# Designing a minibinder against a Chloroflexota MFS transporter

The surface this binder covers consists of a β-strand, nearby loops and a neighbouring helix. It belongs to a Chloroflexota bacterium protein annotated as an MFS transporter, possibly just one domain of it. All structures and binding effects described here are computed, not measured.

Target: MGNNLTEYSEKFKYTVRVRWSECDVQGVVYYGTYLDYIHVVMDEYFRDMGFLLMMEEERKILDLAAVKVSLEYKHSARIDDLVDLRFAITKIGNTSVTTTINFYRTSDQKLLTTGEVIYVNFDSESGEAKPVPQKIRQIVNEYEGTNF

Starting binder, 94 residues: SDADLEADFDRAYEIAENDPELRAQIEAARRAVRSGEVIASLHQLNVPVNGNRFVVVIMVERDDDGDGPVGLSVSIASLSRKPELLERKLSASS

Modelled complex:
Amino acid sequence: MGNNLTEYSEKFKYTVRVRWSECDVQGVVYYGTYLDYIHVVMDEYFRDMGFLLMMEEERKILDLAAVKVSLEYKHSARIDDLVDLRFAITKIGNTSVTTTINFYRTSDQKLLTTGEVIYVNFDSESGEAKPVPQKIRQIVNEYEGTNF
Amino acid sequence: SDADLEADFDRAYEIAENDPELRAQIEAARRAVRSGEVIASLHQLNVPVNGNRFVVVIMVERDDDGDGPVGLSVSIASLSRKPELLERKLSASS
């Protein structure tokens, strides 16, 4: 039985520069800003695999809404830092997608914040959960080398 | 009405507060913040109430800009079918 604890999240990276509008008066990033960063990196992750989540036609296929978020803030990010966001899908259920997100300070690769986000695929018109399509599983599996 | 909306917010908070997995995460987070292992944690749960979706966000962190006891901050927002942003913040300490 092989070890399936390989790191899913560490090959995709998206880097952001912390802007002054994202910080308090002390130059420390607001905790809520990390949620905005997660939204950005999710879009970029799917873009890298060739699926433009934000577009109308794509949302008819996959329209993910976060339903559960857990973040641990270990060290602060500050104004003008570069931060590497490492995002990956780690599980696909029937209607759900589980992801990990790690935030590293670019300059020294210090882990600043770590988290998990669970998304559900919704029908944008009805608002009801719907299955993650096999096309999406195929794209993700090819990208990550997985069998979801 | 305003009374119905307040009741829905209260119901969303009650559902989140009674979620066993979230309660366990919050207790672990309180210990981690108290020990200094992490400086804060954020926990979000989306809760349906009366056909609307509520976003309950709980922050676990020290009060008084990091010098105080470990506390909880709760923010609740409604995601309605119309573009209307409603937000309510609650404190766990008085």

In the model, the binder's first strand pairs with the target strand through backbone hydrogen bonds: binder I39 and A40 with target Y73, L42 with L71, Q44 with V69, and N46 with V67. Each variant is compared with the working design, the best so far. All substitutions are in the binder.

## I39V/A40D/S41I

Is I39V/A40D/S41I predicted to bind better than, worse than or the same as the working design?

Result: Much worse. No reliable complex emerges. In the starting binder's first strand, I39 rests on target K74 and H75, and A40 on Y31 and Y73, while S41 hardly engages. Aspartate may be costly to bury against those rings, though its effect is not isolated.

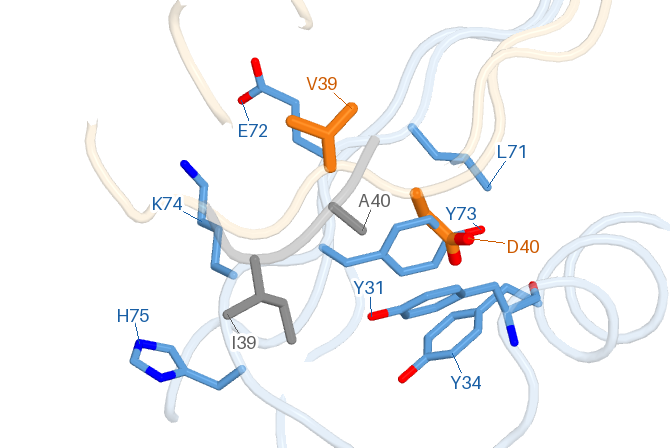
A40D and I39V are overlaid on the earlier pose near target Y31 and Y73–H75, with old side chains gray, new ones orange and target residues blue. Only one of the repeated predictions is pictured each time, with dashes for its possible hydrogen bonds; only those that persist from model to model count as bonds in the text.

## S41Y/E61D

Is S41Y/E61D expected to outperform the working design at binding?

Result: No, it underperforms. The new tyrosine reaches target E72, while second-strand position 61 still only grazes Y31. Binder L42 and H43 gain contacts, but binder E21 loses its salt bridge to target K68, which may outweigh them.

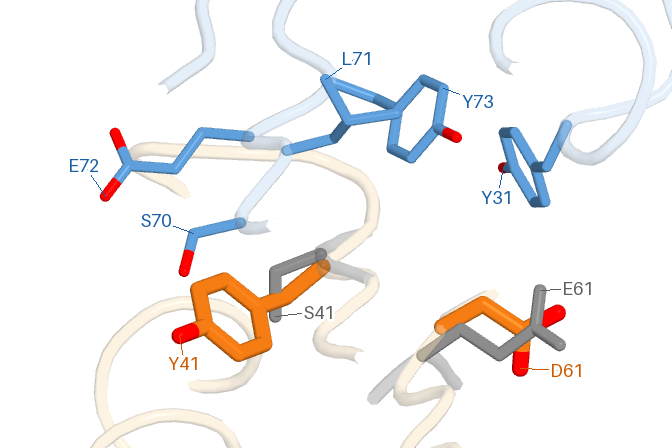
S41Y and E61D are shown with target Y31 and S70–Y73.

## A40K/L45K/N46M

In deciding what to keep, should we expect A40K/L45K/N46M to bind worse than the working design?

Result: Yes, far worse. The model cannot place this variant confidently. Its first-strand lysines put positive charge where A40 meets the target's tyrosines and L45 meets target K68, plausibly unfavorable in both places. Methionine also cannot reproduce N46's side-chain hydrogen bond to the target A66 backbone.

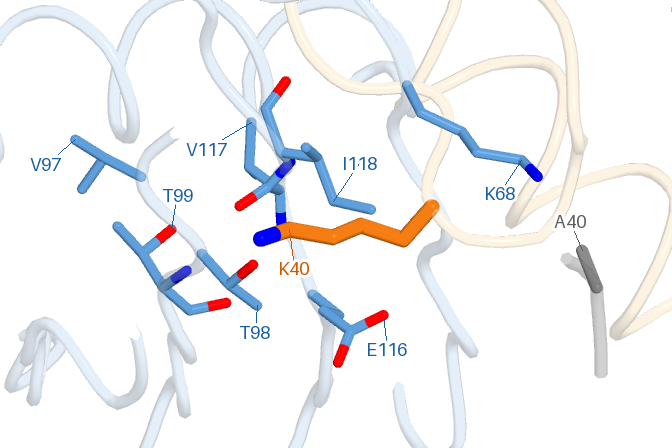
A40K is overlaid on the earlier pose, with target K68, V97–T99 and E116–I118 drawn.

## E21M/E61D

Is E21M/E61D a stronger or weaker predicted binder than the working design?

Result: Much weaker. Its binding position is uncertain. Methionine in the second helix cannot make E21's salt bridge to target K68, a possible cause. However, E61D appears in both this and an earlier weaker variant, so it may contribute.

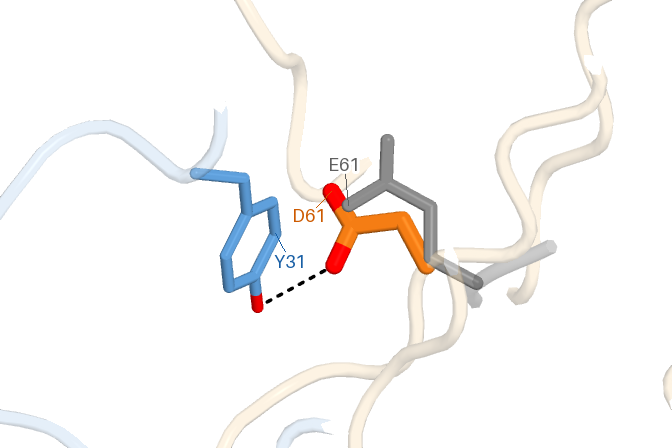
E61D is shown beside target Y31.

## A40V/L42V/V56F

Would A40V/L42V/V56F count as affinity-maturing in the predictions?

Result: No, it sharply erodes predicted affinity. V40 keeps alanine's contacts, and second-strand position 56 has no steady contact either way. V42 still touches target Y73 but no longer reaches L35, suggesting poorer hydrophobic filling. New polar contacts to target S70 and K74 do not compensate.

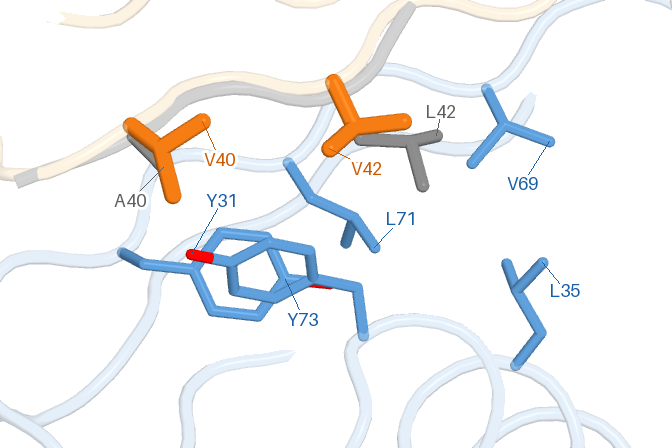
L42V and A40V are shown with target Y31, L35, V69, L71 and Y73.

## H43Y/Q44M

Consider H43Y/Q44M. Does it raise, lower or preserve predicted binding?

Result: It lowers it greatly. In the first strand, Y43 lies against target S70, which histidine only brushes, and M44 retains glutamine's backbone bond and packing with V69. Binder L42 adds packing on target L71. These contacts do not explain the drop.

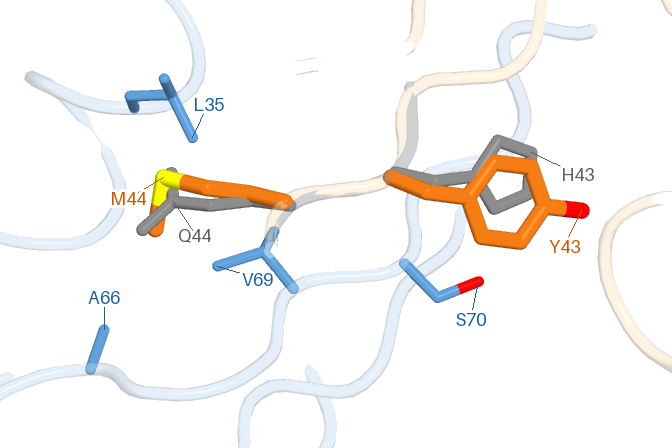
Q44M and H43Y are shown with target L35, A66, V69 and S70.

## E21D/I39M

Is predicted binding better, worse or the same with E21D/I39M?

Result: About the same. Aspartate keeps the negative charge and the salt bridge to target K68. Methionine keeps the backbone bond to Y73 and the packing on K74 and H75. Both positions seem to tolerate similar chemistry, but the substitutions are not carried forward.

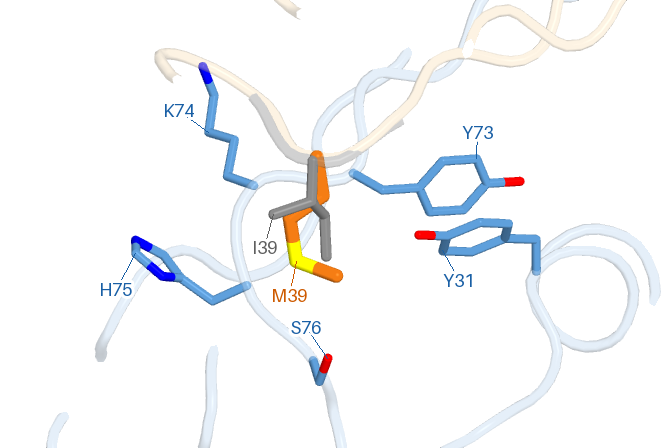
I39M is shown with target Y31 and Y73–S76.

## A40N/M59Q

Should A40N/M59Q outperform the working design in modelled binding?

Result: No, it falls far short. No dependable binding arrangement is found. A40 and second-strand M59 both lie against target Y31, and polar amides probably suit that ring less well than nonpolar side chains.

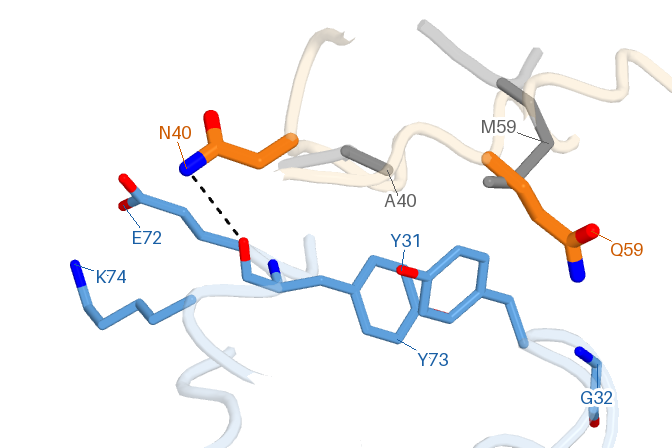
A40N and M59Q are shown with target Y31, G32 and E72–K74.

## Q25E/A40M/E61G

Should we expect Q25E/A40M/E61G to bind worse than the working design?

Result: Yes, much worse. The modelled complex is unreliable. Second-helix Q25 and strand residue E61 have only glancing contact with target K68 and Y31, respectively. Methionine is nonpolar but may be too large for A40's space, and glycine could also loosen the second strand.

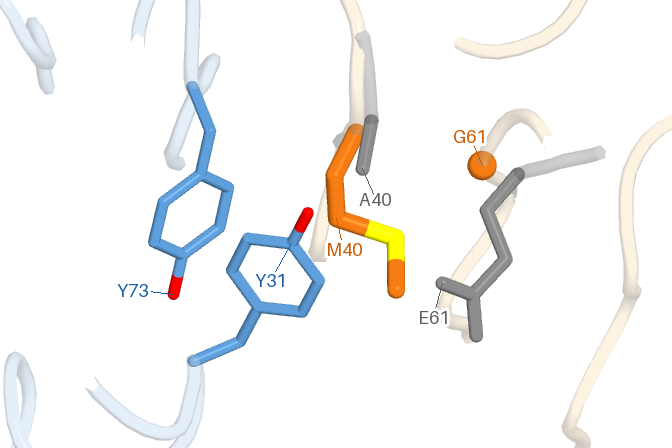
A40M and E61G are shown with target Y31 and Y73.

## S41R/Q44Y

Is S41R/Q44Y predicted to be a stronger or weaker binder?

Result: Far weaker. The model settles on no convincing placement. Both substitutions add bulk to the pairing strand, where S41 skims target L71–Y73 and Q44 sits against V69. Crowding is a possible explanation.

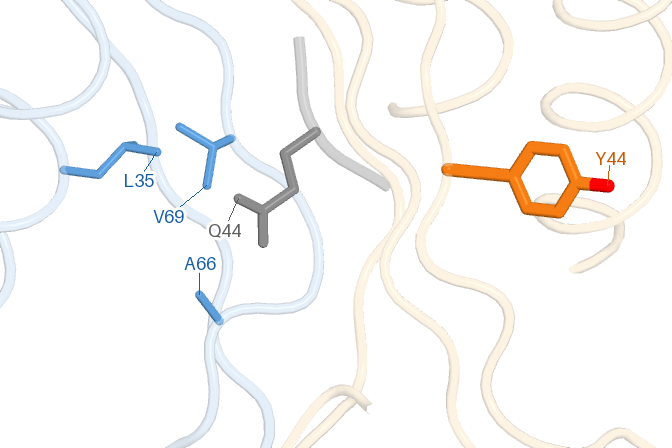
Q44Y is overlaid on the earlier pose near target L35, A66 and V69.

## V38I/S41A/H43Y

Would V38I/S41A/H43Y be an affinity-maturing change in the model?

Result: Yes, it matures predicted affinity. I38, in the loop before the first strand, keeps valine's packing on target E72. A41 stays small and marginal, while Y43 packs against S70. Binder Q25 gains hydrogen bonds to target K68 and S70, as E21 and L45 lose their K68 contacts.

No single substitution can take the credit, though the result suggests that Y43 is tolerated and that Q44M may explain the H43Y/Q44M drop. This variant becomes the working design.

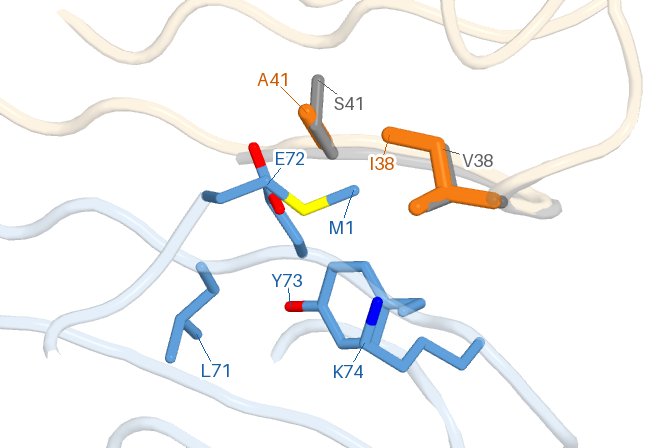
V38I and S41A are shown with target M1 and L71–K74.

## A40V/A41R/P69E

Consider A40V/A41R/P69E. Is it expected to raise, lower or preserve binding?

Result: It lowers it sharply. The binder has no well-defined position. Third-strand P69 makes no lasting target contact, so suspicion falls on the larger side chains replacing the two alanines near target Y73.

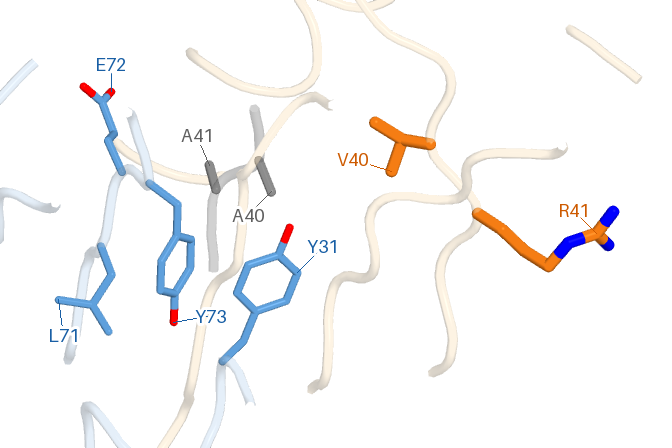
A40V and A41R are overlaid on the earlier pose near target Y31 and L71–Y73.

## I39T/L42P

Is I39T/L42P predicted to bind better than, worse than or the same as the working design?

Result: Much worse. No trustworthy complex forms in the model. Proline lacks a backbone NH and fits strands poorly, so it probably disrupts L42's pairing with target L71. Threonine also offers less nonpolar surface to K74 and H75.

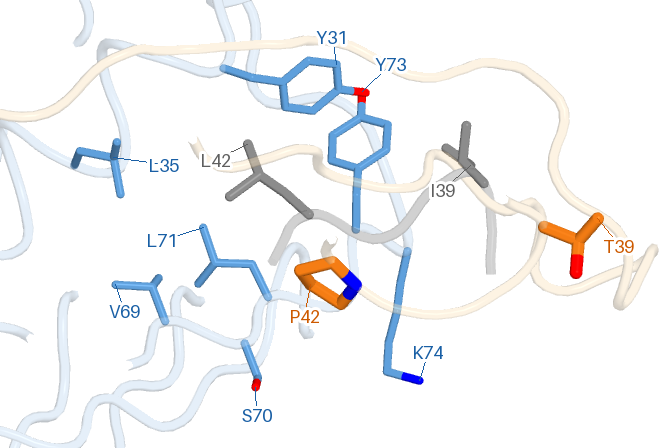
L42P and I39T are shown with target Y31, L35, V69–L71, Y73 and K74.

## I38V/L42V/M59E

Is I38V/L42V/M59E expected to outperform the working design?

Result: No, it underperforms badly. Its placement is unresolved. I38V restores the starting residue beside target E72, L42V shortens a side chain that meets Y73, and M59E puts charge beside Y31. The last two are the likelier causes.

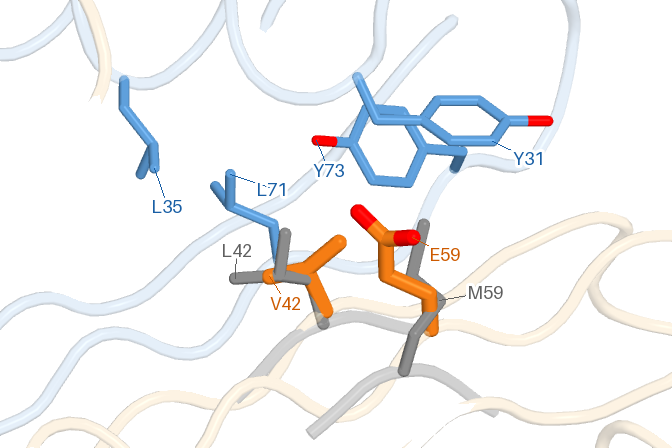
L42V and M59E are shown with target Y31, L35, L71 and Y73.

## R30A/M59L

Should we expect R30A/M59L to bind worse than the working design?

Result: Yes, worse. Leucine still contacts target Y31, and second-helix position 30 has no steady target contact before or after. The contacts leave this decline unexplained.

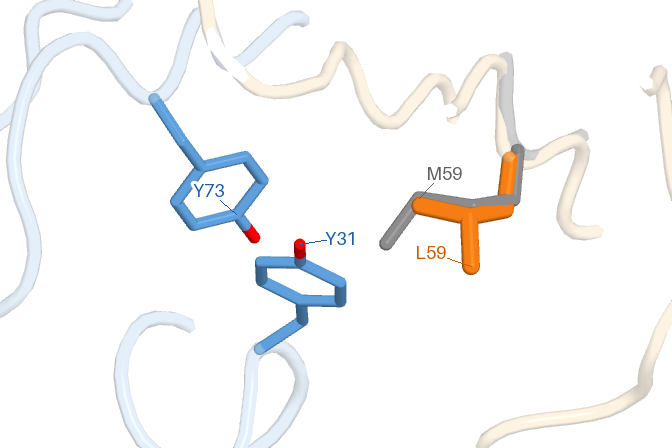
M59L is shown with target Y31 and Y73.

## N46L/L90M

Is N46L/L90M a stronger or weaker predicted binder than the working design?

Result: Stronger. First-strand L46 keeps the backbone bond and packing with target V67, whose nonpolar side chain may suit leucine better than asparagine. Position 90, in the third helix, makes no persistent target contact, and binder E21 regains its salt bridge to target K68. Neither substitution is tested alone, and both are kept.

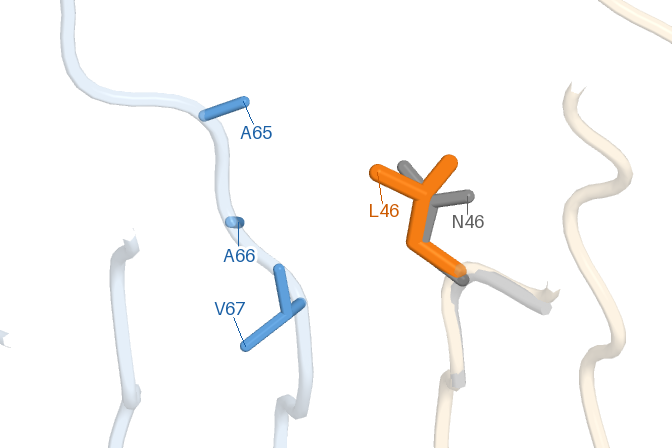
N46L is shown with target A65–V67.

## What this target wants

The best design carries V38I/S41A/H43Y/N46L/L90M. It has a confidently modelled interface and is predicted to bind better than the start.

Final binder: SDADLEADFDRAYEIAENDPELRAQIEAARRAVRSGEIIAALYQLLVPVNGNRFVVVIMVERDDDGDGPVGLSVSIASLSRKPELLERKMSASS

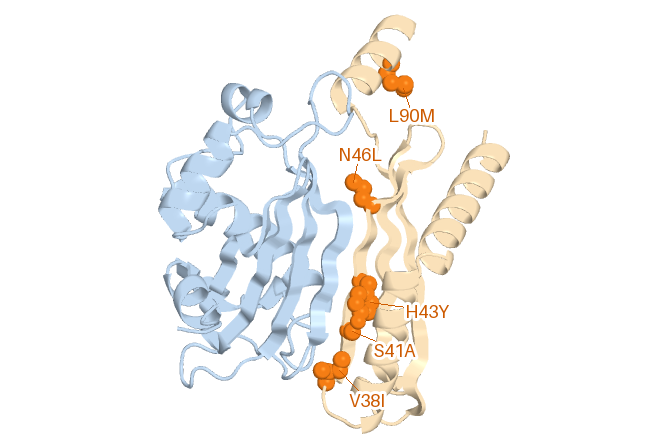
The final complex shows the target in pale blue, the binder in pale orange and side chains that differ from the start as orange spheres.

The predictions favor unbroken strand pairing between binder positions 39, 40, 42, 44 and 46 and target V67–Y73. Around target Y31, L35 and Y73, they favor a small A40, a full-length hydrophobic L42 and a nonpolar M59. Position 39 accepts isoleucine or methionine against target K74 and H75.

Elsewhere, the favored binder has I38 against target E72, a small residue at 41, Y43 over S70, Q44 against V69 and L46 against V67. An acidic residue at 21 and glutamine at 25 supply polar partners for target K68.

The predictions argue against larger or polar residues at 40, bulk at 41, replacing Q44, valine or proline at 42, and polar residues at 59. Because every variant combines substitutions, these position-by-position preferences remain inferences.